Scientist: The target is a DUF5615 domain-containing protein from a Chloroflexota bacterium.

Target sequence: MANPEPPLYLDECVALEVGERLRRAGFDVVTAHECGALGASDEAQLELATRMGRVLVTHNARHFAPLGREWFLSGRRHAGIIIVPLCPPSEVCARVLKLLASQQLSLEDQVLWASE

Starting minibinder: MTDENREILFRFIRLFIRNPAKLRAAKEIIANSKTLEEAEEKLSKKLGTFKLSEDKLINIQESLKEVVKELKQ

Computed backbone of the complex, before any changes:
């Protein structure tokens, strides 16, 4: 059985090449650019990704880790947040893939770091 | 602290930590802590032993502080 591969939403700070590489790896990817979400707040982007059932991928722990806490406290649900360090796009892709391959359960409501 | 607050703290830890042994350790700390302040201090210290990246550790510890602050209100 093929591993379930969650659909992904890349925030505006993630390089387009990362999305291209993830698509080549077989992932369903959309970007903030493609969704017309440029300039939207981090919360608006998380809301959008959530409505689509997509795991949000970002470099920005300073914004998205507190946002995950805020949603937890208010009982709001999301499809998952992956925080990955700013590094070359091939390495970003590899870290995201490694994280996803290690997960056996849904990423719903999780804030995970792909930093190892 | 109340059983409701113990459950909230554990659910909070589960947002970031999926490893079963680490979760059991966190649950034990929460169960044995008498106050939210004691739980925060012990959980924050225990998180430091989990070999998390510095970025992850700092962000979880700061979020834990804010959750405890909210529960005390």
């Amino acid at each position: 059985m093929a591993n379930p591969e969650p659909p992904l939403y890349l925030d505006e700070c993630v390089a387009l090449e990362v999305g291209e590489r993830l698509r080549r790896a077989g992932f369903d990817v959309v970007t903030a650019h493609e969704c017309g979400a440029l300039g939207a707040s981090d919360e608006a982007q998380l809301e959008l990704a959530t409505r689509m059932g997509r795991v949000l991928v970002t470099h920005n722990a300073r914004h998205f880790a507190p946002l995950g806490r805020e949603w937890f406290l208010s009982g709001r649900r999301h499809a998952g947040i992956i925080i990955v360090p700013l590094c070359p796009p091939s390495e970003v892709c590899a870290r995201v893939l490694k994280l996803l391959a290690s997960q056996q359960l849904s990423l719903e409501d999780q804030v995970l770091w792909a930093s190892e | 602290m109340t059983d409701e607050n113990r459950e909230i703290l554990f659910r909070f830890i589960r947002l970031f930590i999926r490893n079963p042994a680490k979760l059991r350790a966190a649950k034990e700390i929460i169960a044995n802590s008498k106050t939210l302040e004691e739980a925060e201090e012990k959980l924050s210290k225990k998180l430091g032993t989990f070999k998390l990246s510095e970025d992850k550790l700092i962000n979880i510890q700061e979020s834990l502080k804010e959750v405890v602050k909210e529960l005390k209100q």

Colleague: Every structure and every shift in binding here is computed, not measured.

Scientist: What does K45E/S63N do to the starting binder?

Colleague: It is predicted to boost binding greatly, and becomes the reference, the design that further changes build on. In binder helix 4, Ser63 rests against the target's Arg69. Asn63 keeps that contact, adds a hydrogen bond to it and reaches target Pro66. Elsewhere, binder Phe12 gains contact with Arg69, while binder Leu15 loses target Asp109. Position 45, in helix 3, has no lasting target contact as Lys or Glu. That makes Asn63 the likelier contributor, though the changes aren't tested separately.

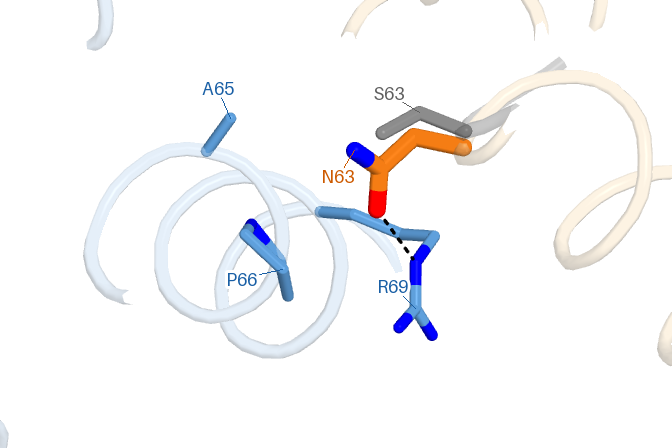
S63N beside target Ala65, Pro66 and Arg69, with the old side chain gray, the new one orange and target residues blue. Each close-up shows one of several predicted models, with close polar atoms joined by dashes; the discussion ignores those that don't recur across predictions.

Scientist: How does N63Y/E66S compare with that reference?

Colleague: It is expected to hurt badly. Binder Asn63 and Glu66 both lie against the target's Arg69, and with them replaced, the binder can't be placed reliably. A bulky ring may fit poorly at 63, and serine gives up a negative charge near the arginine, but this pair can't apportion the blame.

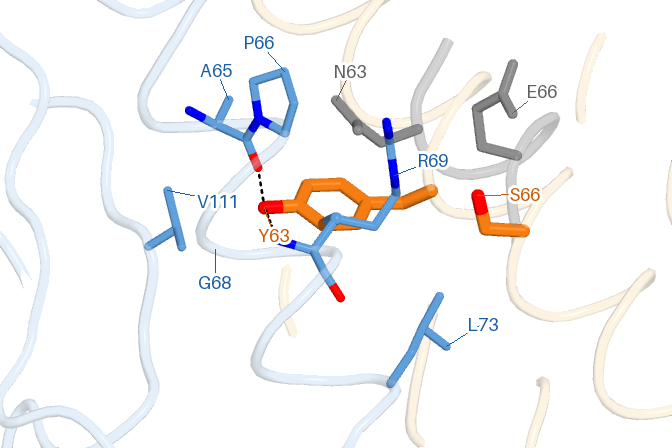
N63Y/E66S with nearby target residues, including Pro66, Arg69 and Leu73.

Scientist: What about F16Y, in the binder's first helix?

Colleague: That is predicted to diminish binding. Tyrosine touches target Val111 and Trp113 just as phenylalanine does, but a salt bridge between binder Glu62 and target Arg62 disappears. The added hydroxyl may be unwelcome on this hydrophobic patch, although the local contacts don't show why.

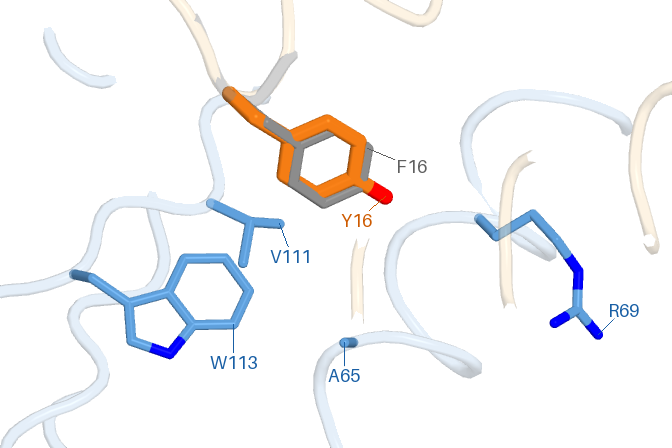
F16Y near target Ala65, Arg69, Val111 and Trp113.

Scientist: And N63H?

Colleague: Histidine is expected to hurt a great deal. Where Asn63 meets target Pro66 and hydrogen bonds to Arg69, this design yields no trustworthy arrangement. Histidine can form hydrogen bonds too, so I infer that the site depends on asparagine's particular size and geometry.

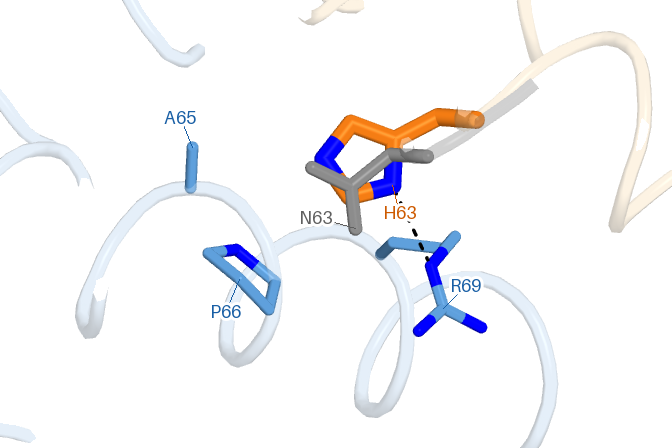
N63H alongside target Ala65, Pro66 and Arg69.

Scientist: What happens with D55F, in helix 4?

Colleague: It is predicted to diminish binding sharply. Binder Asp55 hydrogen bonds to the target's Trp113, which a phenylalanine side chain cannot do. One might imagine the aromatic rings stacking instead, but no dependable bound structure emerges.

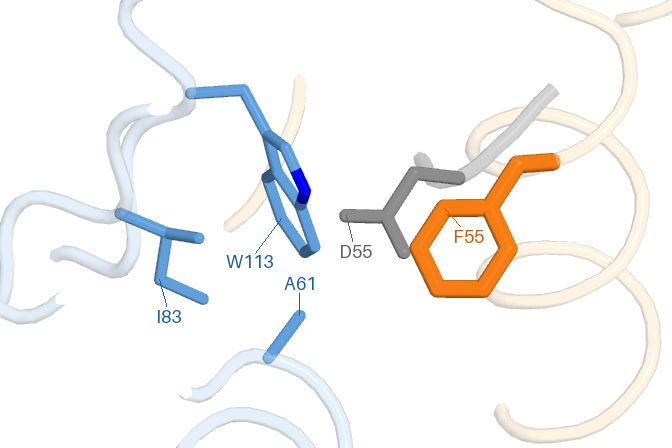
D55F with target Ala61, Ile83 and Trp113.

Scientist: How does R18K fare?

Colleague: It is expected to hurt severely. From a binder loop, Arg18 hydrogen bonds to the target's Gln103 and Ser106 backbone, and leans on its Leu112. With lysine, the binder's placement becomes uncertain. The charge is the same, so arginine's reach and its broad, hydrogen-donating guanidinium group probably matter.

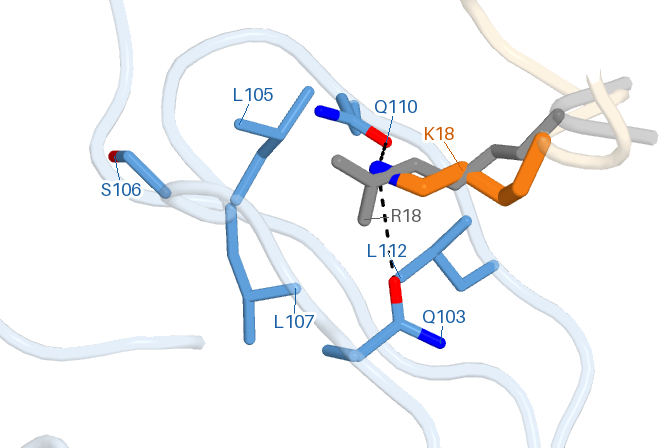
R18K among target residues including Gln103, Ser106, Gln110 and Leu112.

Scientist: What does D55E do?

Colleague: The change is predicted to diminish binding greatly. Aspartate's hydrogen bond to target Trp113 is lost, and Glu55 only grazes that residue and target Ala61. Along the same helix, binder Asn59 loses target Ala61, Glu62 loses its salt bridge to target Arg62, and Asn63 loses target Pro66. The extra methylene may misplace the carboxylate and disturb how the helix sits.

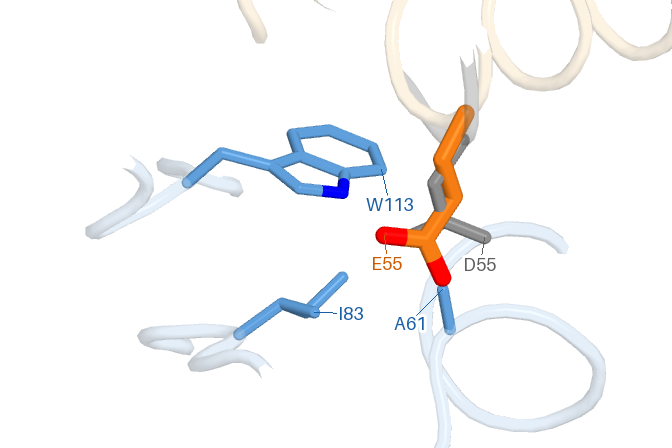
D55E next to target Ala61, Ile83 and Trp113.

Scientist: And N19D, in the loop after helix 1?

Colleague: That is expected to help, and it joins K45E/S63N in the reference. Neither asparagine nor aspartate keeps a hold on the target here, and the only contact difference is that binder Val67 leaves target Leu73. The contacts don't explain the gain; an effect on loop shape or charge is only a guess.

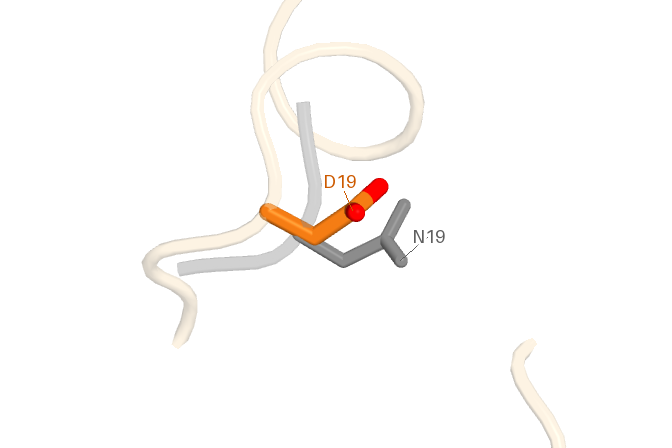
N19D, with no target residue near enough to be drawn.

Scientist: What comes of adding E70Y?

Colleague: It is expected to hurt considerably. Glu70, in binder helix 4, sits against the target's Leu73. So does Tyr70, and binder Val67 even regains its contact with that leucine. Nothing in those contacts accounts for the loss, and more hydrophobic contact need not mean a better prediction.

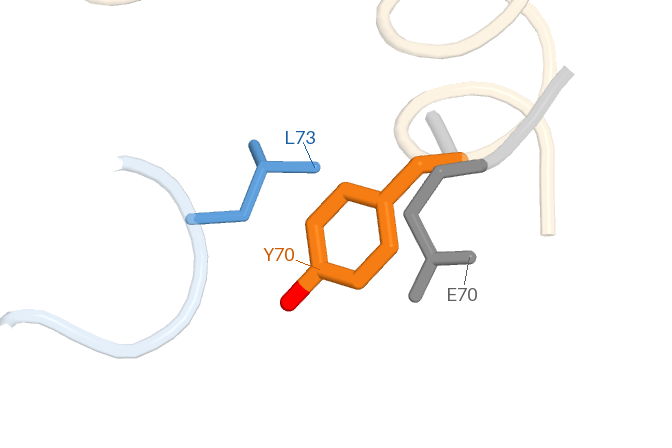
E70Y beside target Leu73.

Scientist: How about K56Y?

Colleague: Tyrosine there is predicted to diminish binding steeply. In the reference, Lys56 of binder helix 4 lies against target Trp113, whereas this design has no convincing docked position. Perhaps a wide, rigid ring can't fit where lysine's flexible chain does.

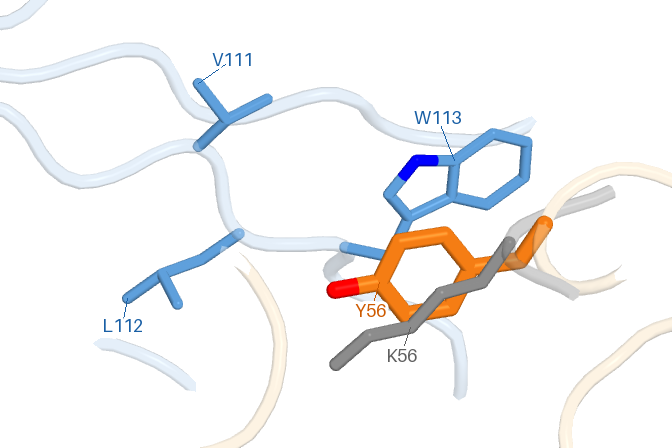
K56Y near target Val111, Leu112 and Trp113.

Scientist: What does D55F do now that the reference carries N19D?

Colleague: Again it is expected to hurt badly. The side chain that hydrogen bonds to target Trp113 is gone, and the complex can't be modelled with confidence. Taken with D55E, this suggests that binder position 55 needs both a hydrogen bond acceptor and a short reach.

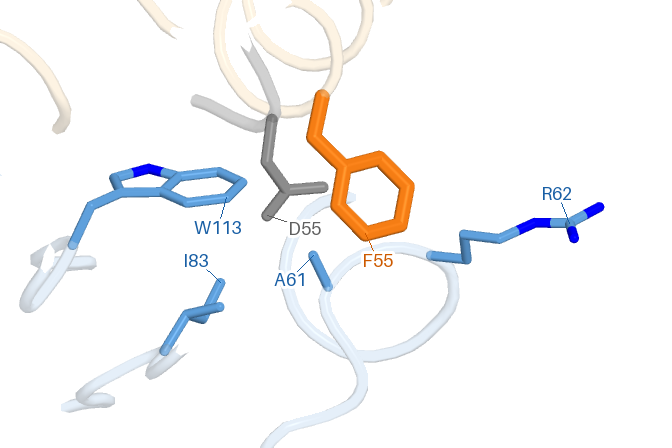
D55F with target Ala61, Arg62, Ile83 and Trp113.

Scientist: And N63Y, with Glu66 left in place?

Colleague: It is predicted to diminish binding markedly. Asn63's fit against target Pro66 and Arg69 gives way to an unresolved binding mode. So in this reference, tyrosine is enough to do the damage without E66S, possibly by crowding the target helix.

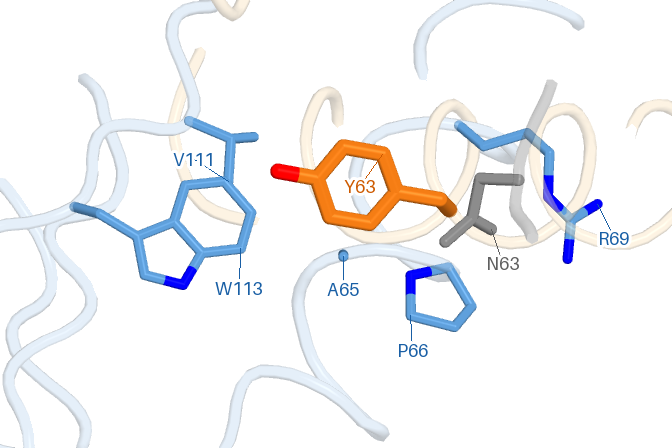
N63Y laid onto the earlier design's pose, with target residues including Pro66, Arg69 and Trp113.

Scientist: What is the outcome for N63D?

Colleague: Aspartate is expected to hurt heavily. It is close to asparagine in size, and its charge looks suited to the target's Arg69, yet the binder finds no reliable seat. Shape alone seems insufficient. The site may need a neutral amide, perhaps because a carboxylate is costly to strip of water beside target Pro66.

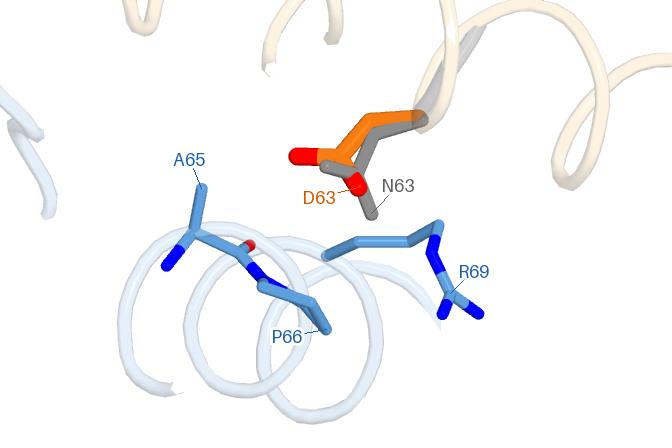
N63D laid onto the earlier design's pose, beside target Ala65, Pro66 and Arg69.

Scientist: How does K56Q turn out?

Colleague: It is predicted to boost binding, and is carried into the reference. Gln56 lies against target Trp113 as lysine did. Binder Ile60 now reaches that tryptophan too, and binder Arg18 adds a hydrogen bond to target Gln110. Considering K56Y as well, a slim, flexible, uncharged side chain may let the helix settle more snugly.

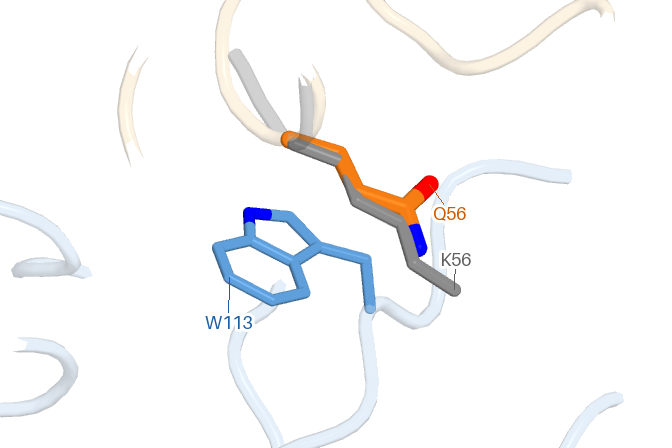
K56Q next to target Trp113.

Scientist: What about R18M/N63M?

Colleague: Together they are expected to hurt greatly. Methionine can't reproduce binder Arg18's hydrogen bonds to target Gln103, Gln110 and the Ser106 backbone, and is a poor substitute for Asn63's bond to target Arg69. No credible complex results. Either change could be responsible, since both positions are sensitive on their own.

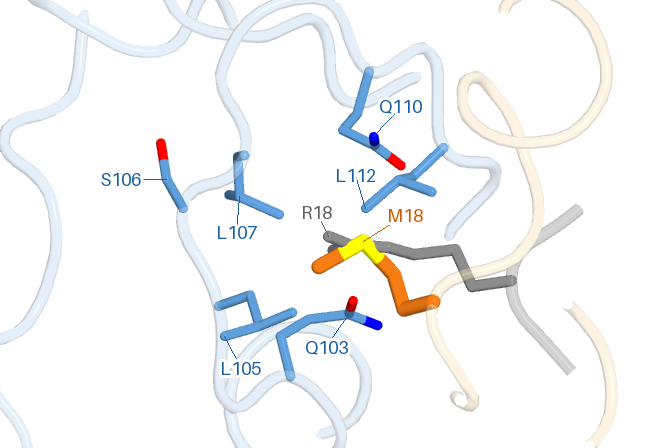
R18M among target residues including Gln103, Ser106, Gln110 and Leu112.

Scientist: And I8T?

Colleague: Predicted binding is about unchanged, so the reference keeps Ile8. Both isoleucine and threonine touch the target's Phe72 from binder helix 1. Threonine is similarly branched and retains a methyl group, which may be all this contact needs.

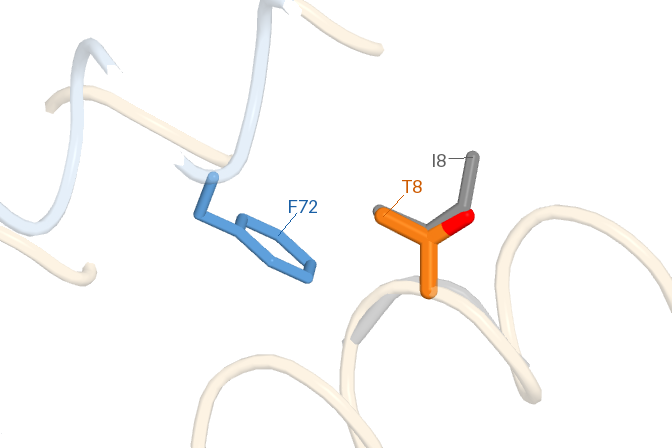
I8T beside target Phe72.

Scientist: Which design comes out best overall?

Colleague: The one carrying N19D/K45E/K56Q/S63N. Together these changes are predicted to boost binding greatly over the start, and the interface is modelled with confidence.

Final sequence: MTDENREILFRFIRLFIRDPAKLRAAKEIIANSKTLEEAEEKLSEKLGTFKLSEDQLINIQENLKEVVKELKQ

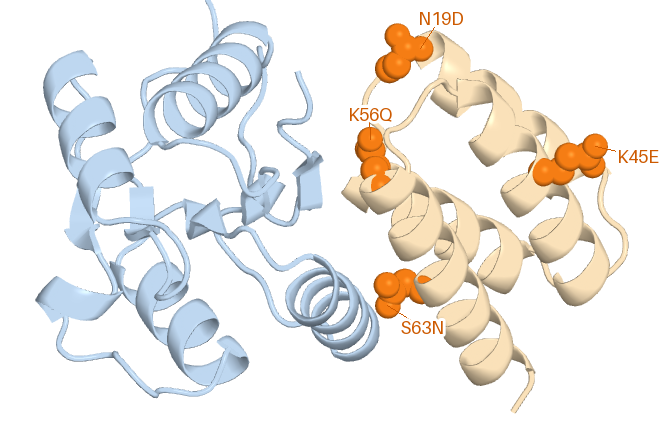
The whole final complex, with the target pale blue, the binder pale orange and the side chains that differ from the start as orange spheres.

Scientist: So what does this target want from a binder?

Colleague: The predictions favor hydrophobic cover from helix 1, with closely fitted polar side chains in the following loop and helix 4. Binder Ile8, Arg11, Phe12 and Leu15 gather around target Phe72, and threonine is tolerated at 8. Binder Phe16 covers target Val111 and Trp113, while the backbones of binder Arg14 and Leu15 hydrogen bond to target Gln110 and Val111, respectively. In the loop, arginine is favored at 18, where it reaches target Gln103, Ser106 and Gln110.

Around the target's Trp113, the preference is for a short aspartate at binder position 55 and glutamine at 56, with Asn59 and Ile60 alongside. At 63 it is for asparagine's small neutral amide, facing target Pro66 and Arg69. The modelled interface also pairs binder Ser53 with target Ser115 and binder Glu62 with target Arg62, while binder Glu66, Val67 and Glu70 line the target's Arg69 and Leu73. Away from the contacts, binder Asp19 is favored for unclear reasons, and Glu45's own contribution is unknown.

In the binder, the predictions argue against aromatic replacements at 55, 56, 63 and 70. They also warn against assuming that a similar side chain is safe: F16Y is expected to hurt, and R18K, D55E and N63D to hurt greatly.